# A nanobody against a bacterial galactosyldiacylglycerol synthase

A tyrosine on a beta strand is the landmark of our site on this bacterial galactosyldiacylglycerol synthase. Around it lie helices and loops rich in aspartate and glutamate. The binder is a nanobody, and the target sequence may represent just one domain of the enzyme.

Target: MLVRLYDAETGALIGTLNEVQFRALQEAFEEESAEDQDYYIHRDALHLIQDDTVVALLTQALGDRDEMDIRWEMVSG

Starting nanobody: QVQLVESGGGLVQPGRSLRLSCAASGYSIAFYRMAWYRQAPGKQRELVASIKKNGGTYYADSVKGRFTISRDNGKNTVYLQMNSLKPEDTAVYYCNVLGRRYWGQGTQVTVSS

Predicted starting complex, target first:
Amino acid sequence: MLVRLYDAETGALIGTLNEVQFRALQEAFEEESAEDQDYYIHRDALHLIQDDTVVALLTQALGDRDEMDIRWEMVSG
Amino acid sequence: QVQLVESGGGLVQPGRSLRLSCAASGYSIAFYRMAWYRQAPGKQRELVASIKKNGGTYYADSVKGRFTISRDNGKNTVYLQMNSLKPEDTAVYYCNVLGRRYWGQGTQVTVSS
Repeated sequence: MLVRLYDAETGALIGTLNEVQFRALQEAFEEESAEDQDYYIHRDALHLIQDDTVVALLTQALGDRDEMDIRWEMVSG
Repeated sequence: QVQLVESGGGLVQPGRSLRLSCAASGYSIAFYRMAWYRQAPGKQRELVASIKKNGGTYYADSVKGRFTISRDNGKNTVYLQMNSLKPEDTAVYYCNVLGRRYWGQGTQVTVSS
């Protein structure tokens, strides 16, 4: 199972996560609702994600911004 | 929607303590990682502490050992106990639901002689 991440404002693809990487994202932000597929990311919270690849992808996507909203979607298998 | 209201800020002398509260309404905080941020004049907002729904905590190095984040899910409230306050702790402190664009209005903490 794969998960695609998008910048919620621009629609740009940020990257594709495997299950381990996606779990690291979910645990940092403790998603409780399957209906909420958006995360608000503040630059100073990125290090809470316990996966270096996810941190690198989000850092690159964030650029010089302090914050962004991202959206995830599951790739059907 | 979640509404967050911070309180407990004030003017105190160095070495004193303050306890901040963040009262939430709209939803139960029991399902969310909660955080305190602060923003000093002319600086970026920085993460100070967070607490997971299971109680696991994170602290910035600048406050570790002096600040304690806690939660009371029954009162739908998050706390920040700030001990041994220093002038560099002067800032507006904000409560946040991590992963969500839900911010409180902030409460001013000023540490000065």

Nothing here has been made or tested: every structure and binding effect is computed. Numbering runs sequentially along each chain, with no antibody scheme. Each mutant alters the nanobody and is compared with the working design, the best one so far.

## CDR3 and the strand around target Tyr40

Q: How does leucine 98 to phenylalanine, with arginine 100 to glutamate, compare with the starting design?

A: It falls far short in predicted affinity, and the complex cannot be modelled reliably. In the original CDR3, Leu98 rests against target Phe29 and Leu48, while Arg100 forms salt bridges with target Glu31 and Asp36. Extra bulk at the first position or charge repulsion at the second could be responsible.

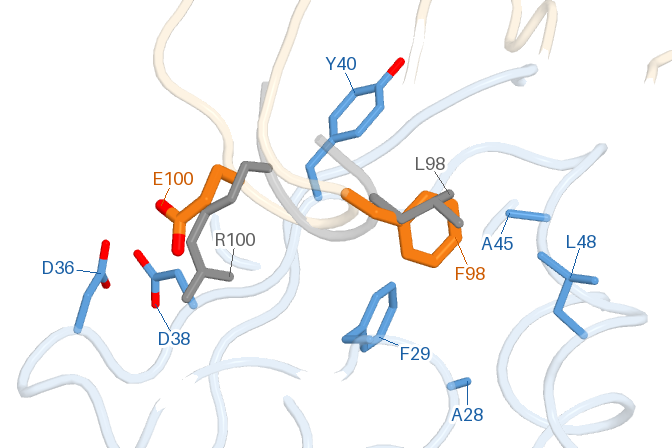
Leucine 98 to phenylalanine and arginine 100 to glutamate near target Phe29, Asp36 and Leu48, with old side chains gray, new ones orange and target residues blue. These views use one predicted model apiece and draw its polar contacts as dashes; a bond that most other predictions lack is treated as absent in the text.

Q: Does glycine 99 to methionine compromise binding?

A: Yes, predicted binding weakens. Met99 keeps glycine's backbone hydrogen bond with target Tyr40 and adds contact with target Phe29, but neighboring Arg100 loses its salt bridge to target Glu31. Accommodating a side chain here may disturb the loop.

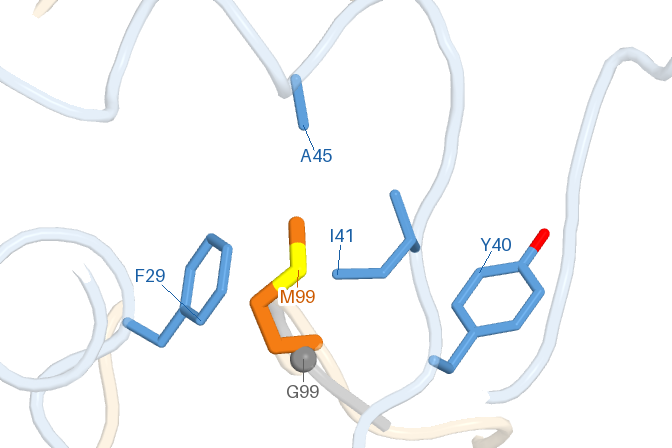
Glycine 99 to methionine, with target Phe29 and Tyr40.

Q: Would leucine 98 to tyrosine, on its own, mature affinity?

A: No, it sharply erodes predicted affinity and leaves the binding mode uncertain. The space beside target Phe29 and Leu48 probably suits leucine better than a large, rigid ring with a polar tip.

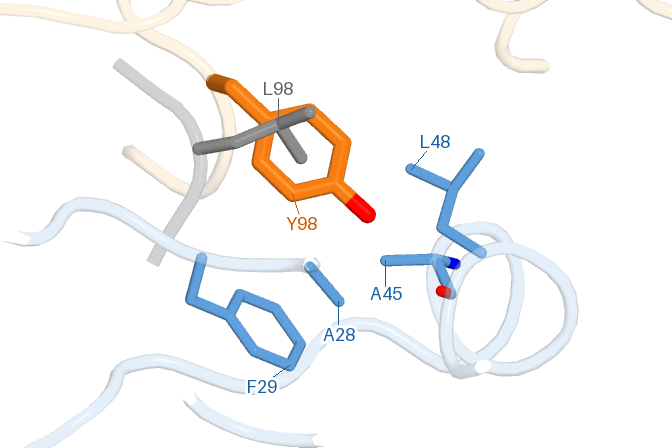
Leucine 98 to tyrosine, with target Phe29 and Leu48.

Q: How does arginine 101 to asparagine measure up?

A: It is predicted to bind far less well, with no dependable placement on the target. Arg101, in CDR3, lies against target Tyr40 and forms salt bridges with target Glu67 and Asp69. Short, neutral asparagine offers neither that reach nor that charge.

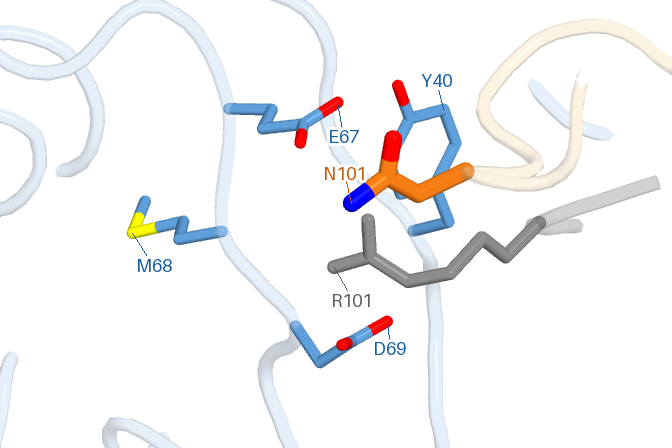
Arginine 101 to asparagine, laid onto the earlier design's pose, with target Tyr40, Glu67 and Asp69.

Q: Does arginine 101 to lysine cost any binding?

A: Yes, the predictions show a loss, though a smaller one. Lys101 still lies against target Tyr40 and pairs with target Asp69, but the bridge to target Glu67 is gone. Arginine's broad guanidinium group seems better able to span both acids.

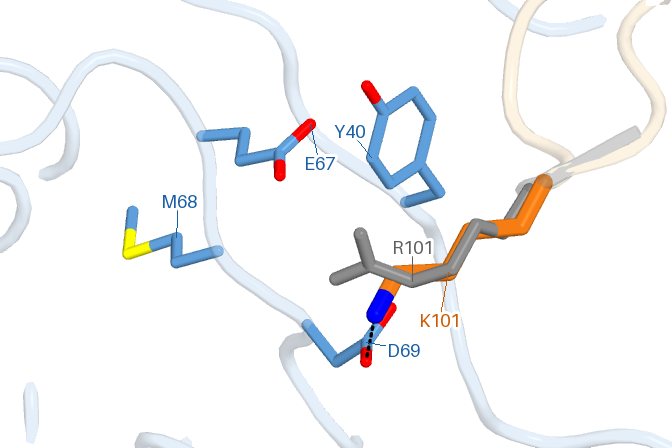
Arginine 101 to lysine, with target Tyr40, Glu67 and Asp69.

## The CDR loops and the target's helices

Q: Would tyrosine 58 to lysine count as affinity maturation?

A: No, predicted affinity drops. Tyr58, in CDR2, hydrogen-bonds to target His47 and covers both it and target Leu48. Lysine only grazes target Leu48 and Gln50, and the nanobody's Phe31 also loses contact with target Glu32. Poorer coverage of the Leu48 patch is a plausible cause.

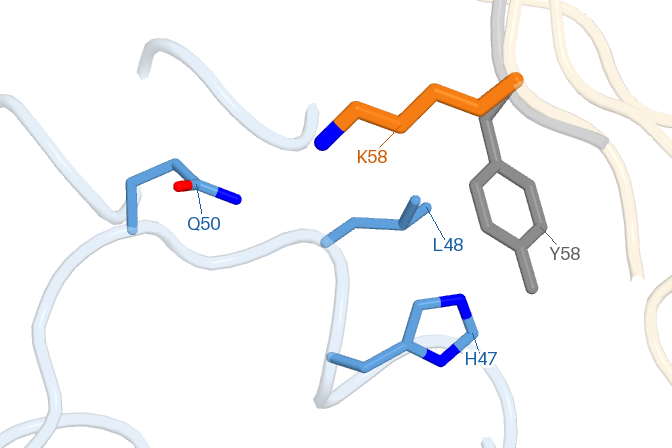
Tyrosine 58 to lysine, with target His47, Leu48 and Gln50.

Q: How does serine 50 to aspartate fare alongside arginine 101 to lysine?

A: The pair falls far short in predicted binding and gives no trustworthy complex. Ser50, in CDR2, just brushes target Leu48. Lys101 alone does less harm, which suggests an added penalty for placing a carboxylate beside that hydrophobic side chain.

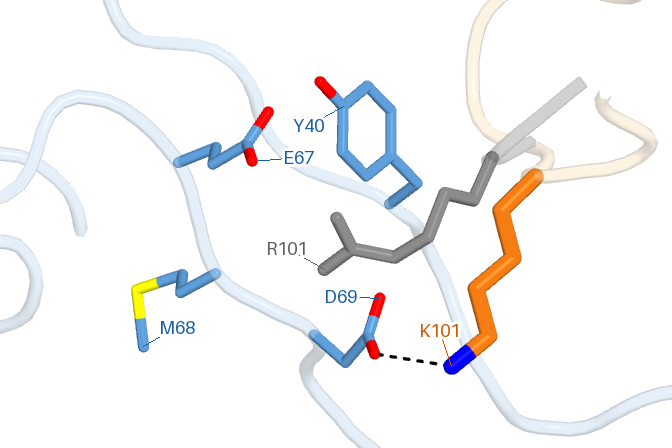
Arginine 101 to lysine, with target Tyr40, Glu67 and Asp69.

Q: Is binding compromised by arginine 33 to glycine, lysine 52 to phenylalanine and lysine 53 to tyrosine together?

A: No, this is a predicted improvement, and it becomes the working design. In CDR1, Arg33 had hydrogen-bonded to target Ala28 and Glu30, whereas Gly33 pairs backbone to backbone with target Phe29. In CDR2, position 52 moves from target Glu30 to Leu48, a natural partner for phenylalanine. Tyr53 gives up lysine's salt bridge with target Glu32 and lies across target Glu27, Glu30 and Glu31.

The nanobody's other residues adjust too. Phe31 leaves target Glu32 and gains a backbone hydrogen bond with target Glu31, Tyr32 meets target Glu30, Arg100 switches from target Glu31 to Glu30, and Leu47 loses target Leu48. A closer fit may outweigh the lost positive charges, though no single mutation can take the credit.

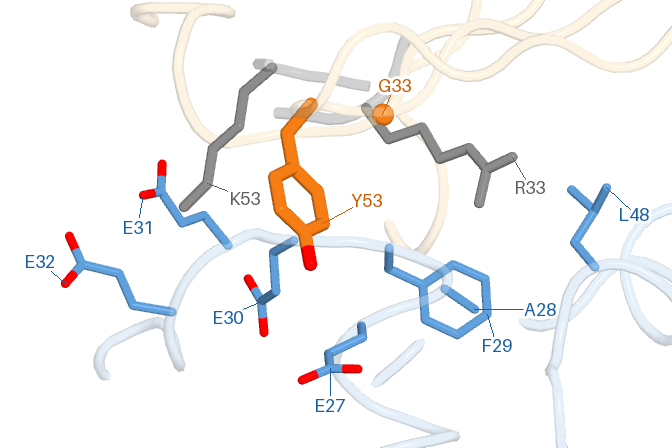
Lysine 53 to tyrosine and arginine 33 to glycine, with target Glu27, Phe29, Glu30 and Glu31.

## CDR3 between target Phe29 and Asp69

Q: Would glycine 99 to glutamate mature affinity?

A: No, predicted affinity falls steeply and the docking becomes doubtful. Gly99 meets target Tyr40 through its backbone. As with methionine, a side chain may be hard to fit, and this one also brings negative charge to an acidic surface.

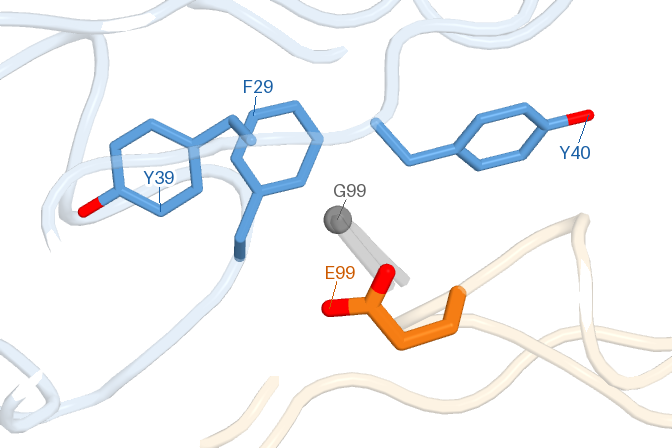
Glycine 99 to glutamate, laid onto the earlier design's pose, with target Phe29, Tyr39 and Tyr40.

Q: How does asparagine 96 to aspartate compare with the working design?

A: It falls far below it in predicted affinity. Asn96, at the base of CDR3, only skims target Tyr40. Asp96 has no lasting target contact, and the nanobody's Tyr53 loses target Glu27. These small shifts hardly explain so large a drop, though the new negative charge may contribute.

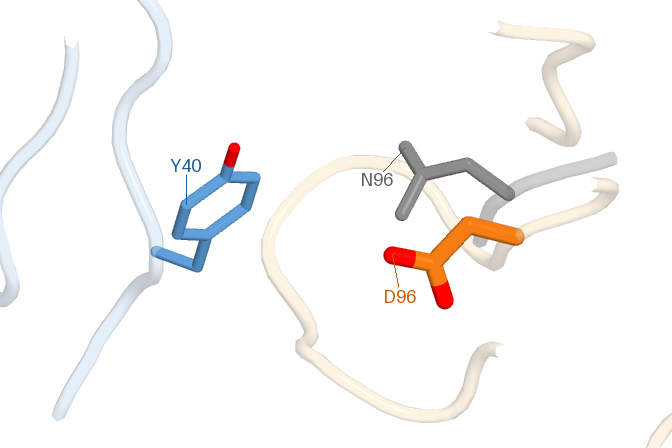
Asparagine 96 to aspartate, with target Tyr40.

Q: Does glycine 33 to leucine, with arginine 100 to isoleucine and arginine 101 to isoleucine, compromise binding?

A: Yes, severely in the predictions, which cannot settle on a complex. Isoleucines cannot replace the arginines' salt bridges to target Glu30, Asp36, Glu67 and Asp69. Leucine may also crowd the backbone pairing with target Phe29, but the effects cannot be separated.

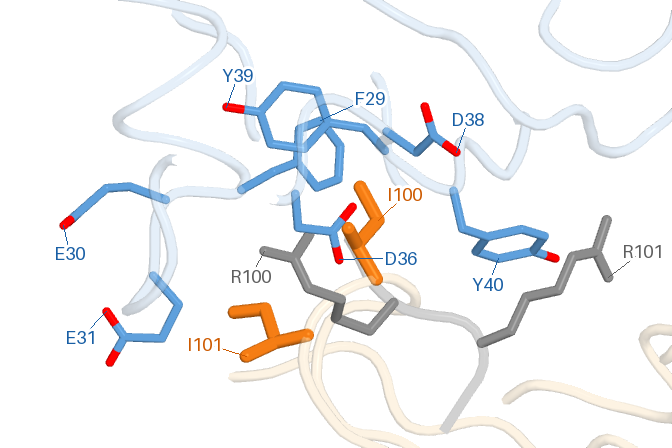
Arginine 100 to isoleucine and arginine 101 to isoleucine, with target Glu30, Asp36, Asp38 and Tyr40.

Q: Would arginine 101 to asparagine raise affinity in the current working design?

A: No, predicted affinity again drops sharply, with no reliable binding mode. Arg101 still joins target Tyr40, Glu67 and Asp69 in the working design, and the remodelled CDR1 and CDR2 apparently cannot make up for its absence.

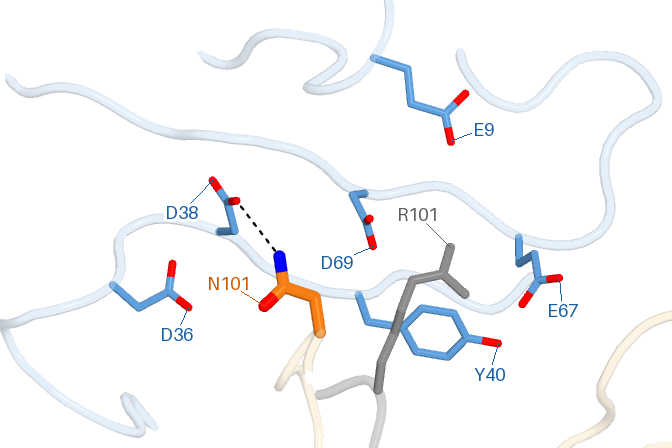
Arginine 101 to asparagine, with target Tyr40, Glu67 and Asp69.

## Around target Phe29 and Leu48

Q: How does tyrosine 53 to arginine, with leucine 98 to proline, compare?

A: It falls far short in predicted binding, and its placement is uncertain. Arginine might suit the target glutamates that Tyr53 covers, but it sacrifices the ring. Proline removes leucine's reach toward target Phe29 and Leu48 and constrains the CDR3 backbone. Either could be at fault.

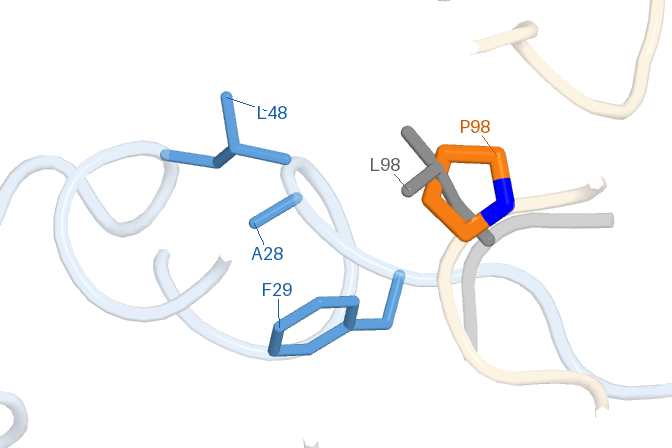
Leucine 98 to proline, with target Ala28, Phe29 and Leu48.

Q: Does leucine 98 to glutamate harm binding?

A: Yes, the predicted loss is large. Glu98 makes only glancing contact with target Phe29 and Leu48, where leucine nestles, and the nanobody's Tyr58 also loses target Leu48. A carboxylate is costly to strip of water, and this hydrophobic patch probably offers little in return.

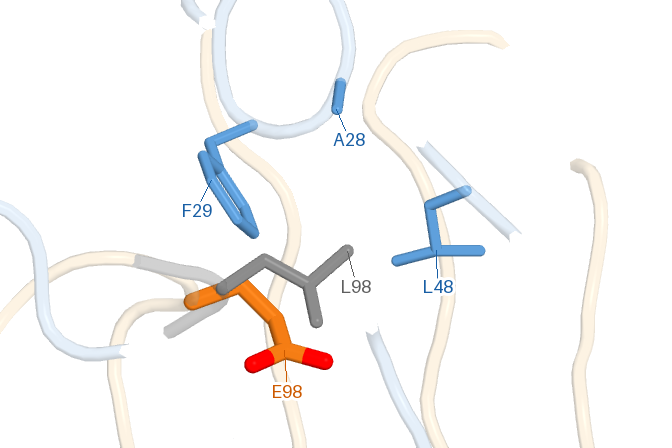
Leucine 98 to glutamate, with target Ala28, Phe29 and Leu48.

Q: Would tyrosine 32 to leucine, glycine 33 to arginine and leucine 98 to valine together mature affinity?

A: No, they greatly erode predicted affinity and yield no convincing complex. The mutant removes the ring that lies against target Glu30, restores a long side chain beside target Phe29, and shortens the residue reaching target Phe29 and Leu48. Valine may be too small, but its share of the loss is unknown.

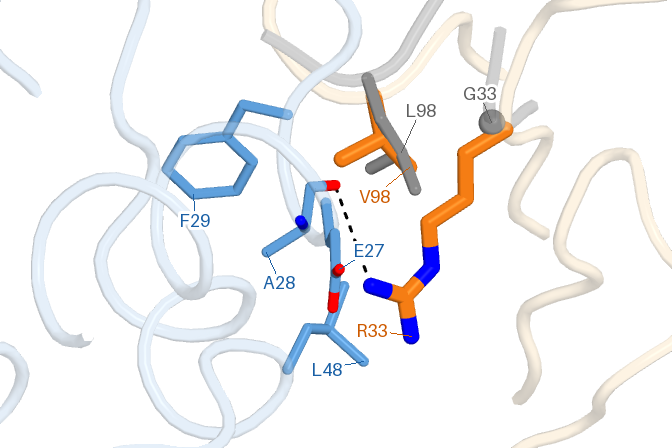
Leucine 98 to valine and glycine 33 to arginine, with target Ala28, Phe29 and Leu48.

Q: How does tyrosine 58 to arginine stand against the working design?

A: It outperforms it in predicted affinity and takes its place. By now Tyr58 touches target His47 and Leu48 without its original hydrogen bond, and Arg58 keeps only the Leu48 contact. The contacts do not explain the gain. Arginine may combine coverage of Leu48 with a favorable charge, whereas lysine, tried in the earlier background, hardly reached that residue.

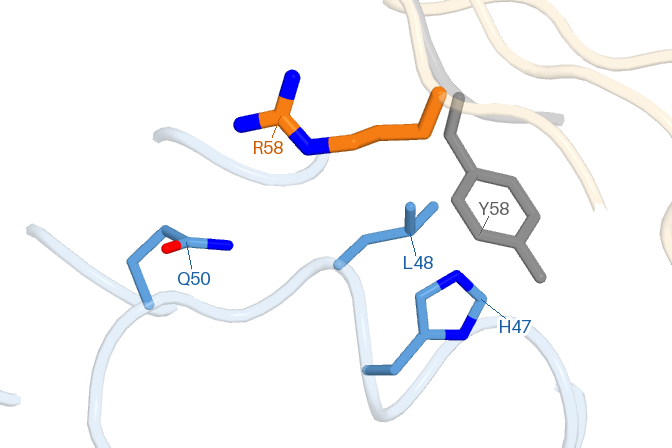
Tyrosine 58 to arginine, with target His47, Leu48 and Gln50.

## CDR1, CDR3 and the target's acidic loop

Q: Is binding compromised by phenylalanine 31 to glutamate, glycine 99 to isoleucine and arginine 101 to isoleucine?

A: Yes, predicted binding is far weaker and the complex is poorly defined. The mutant puts an acid where Phe31 lies against target Glu31, adds bulk at the backbone link to target Tyr40, and removes the charge that pairs with target Glu67 and Asp69. All are plausible contributors.

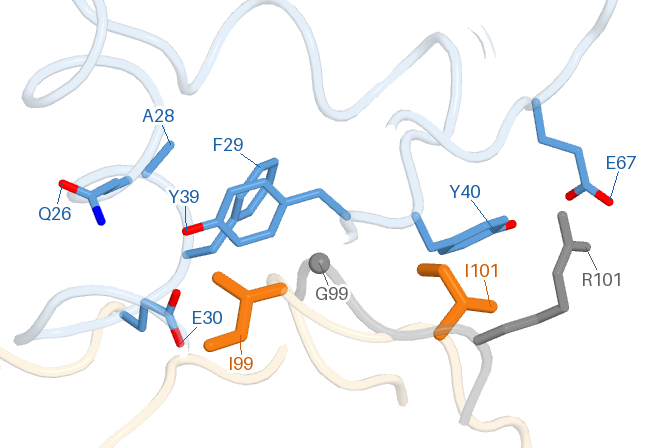
Arginine 101 to isoleucine and glycine 99 to isoleucine, laid onto the earlier design's pose, with target Phe29, Tyr40 and Glu67.

Q: Would phenylalanine 31 to arginine, with arginine 100 to lysine, mature affinity?

A: Yes, predicted affinity rises, and this becomes the working design. Arg31 keeps the backbone hydrogen bond with target Glu31 and trades the ring's contact there for a salt bridge to target Glu32. Lys100 pairs with target Asp36, replacing arginine's bridge to target Glu30 and hydrogen bond to the backbone of target Asp38. Together they appear to match the acidic loop better, though neither is tested alone.

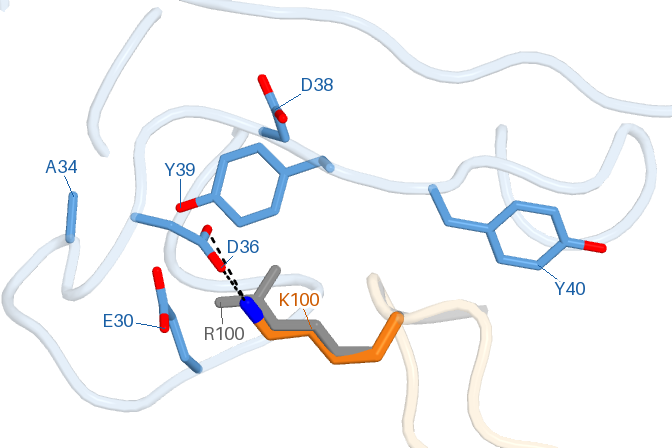
Arginine 100 to lysine, with target Glu30, Asp36 and Asp38.

Q: How does the mutant combining arginine 31 to leucine, threonine 57 to alanine and lysine 100 to histidine compare?

A: It falls short in predicted affinity. Leu31 keeps the backbone bond and touches target Glu31 and Ala34, and the nanobody's Tyr32 also reaches that alanine, but the salt bridge to target Glu32 disappears. His100 offers target Asp36 a hydrogen bond in place of a salt bridge. Position 57, in CDR2, stays clear of the target either way. The new contacts probably fail to repay the lost charge pairing.

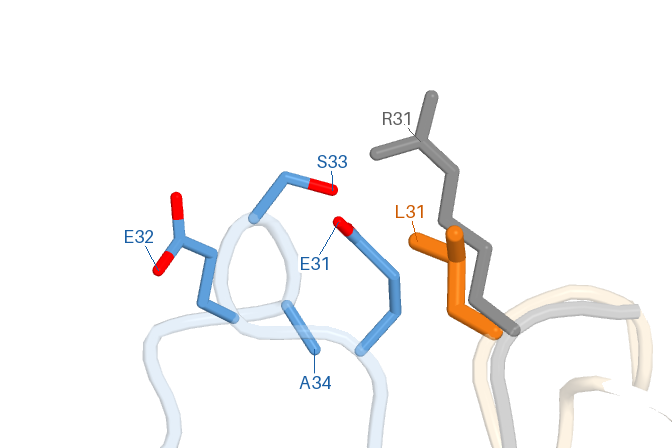
Arginine 31 to leucine, with target Glu31, Glu32 and Ala34.

## The whole interface

The best design carries Arg31, Gly33, Phe52, Tyr53, Arg58 and Lys100. It is predicted to bind far better than the starting nanobody, with a confidently modelled interface.

Final nanobody: QVQLVESGGGLVQPGRSLRLSCAASGYSIARYGMAWYRQAPGKQRELVASIFYNGGTRYADSVKGRFTISRDNGKNTVYLQMNSLKPEDTAVYYCNVLGKRYWGQGTQVTVSS

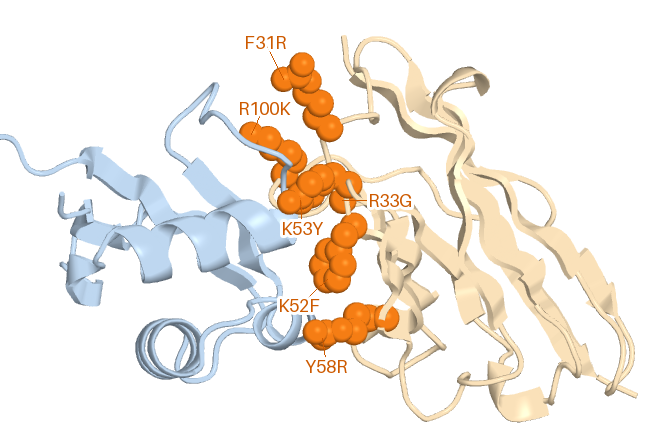
The final complex, with the target pale blue, the nanobody pale orange and side chains that differ from the start as orange spheres.

The predictions favor a CDR3 with leucine at 98 against target Phe29 and Leu48, glycine at 99 along the backbone of target Tyr40, and arginine at 101 spanning target Glu67 and Asp69. Every mutant that alters one of these is predicted to bind less well.

Around that core, they favor positive side chains at 31 and 100 facing target Glu32 and Asp36, and arginine at 58 beside target Leu48. They also favor Gly33, Phe52 and Tyr53 as a set, giving a backbone link to target Phe29 and aromatic cover for the neighboring surface. The framework's Tyr37, Gln44, Leu47 and Trp103 meet target His42, Asp66, Asp44 and Tyr40 respectively, though no mutant probes them.

Above all, the predictions argue against new acidic side chains at this interface, since every mutant containing one fares far worse. Positive charge is favored only in the right place and shape, as lysine's predicted losses at 58 and 101 show.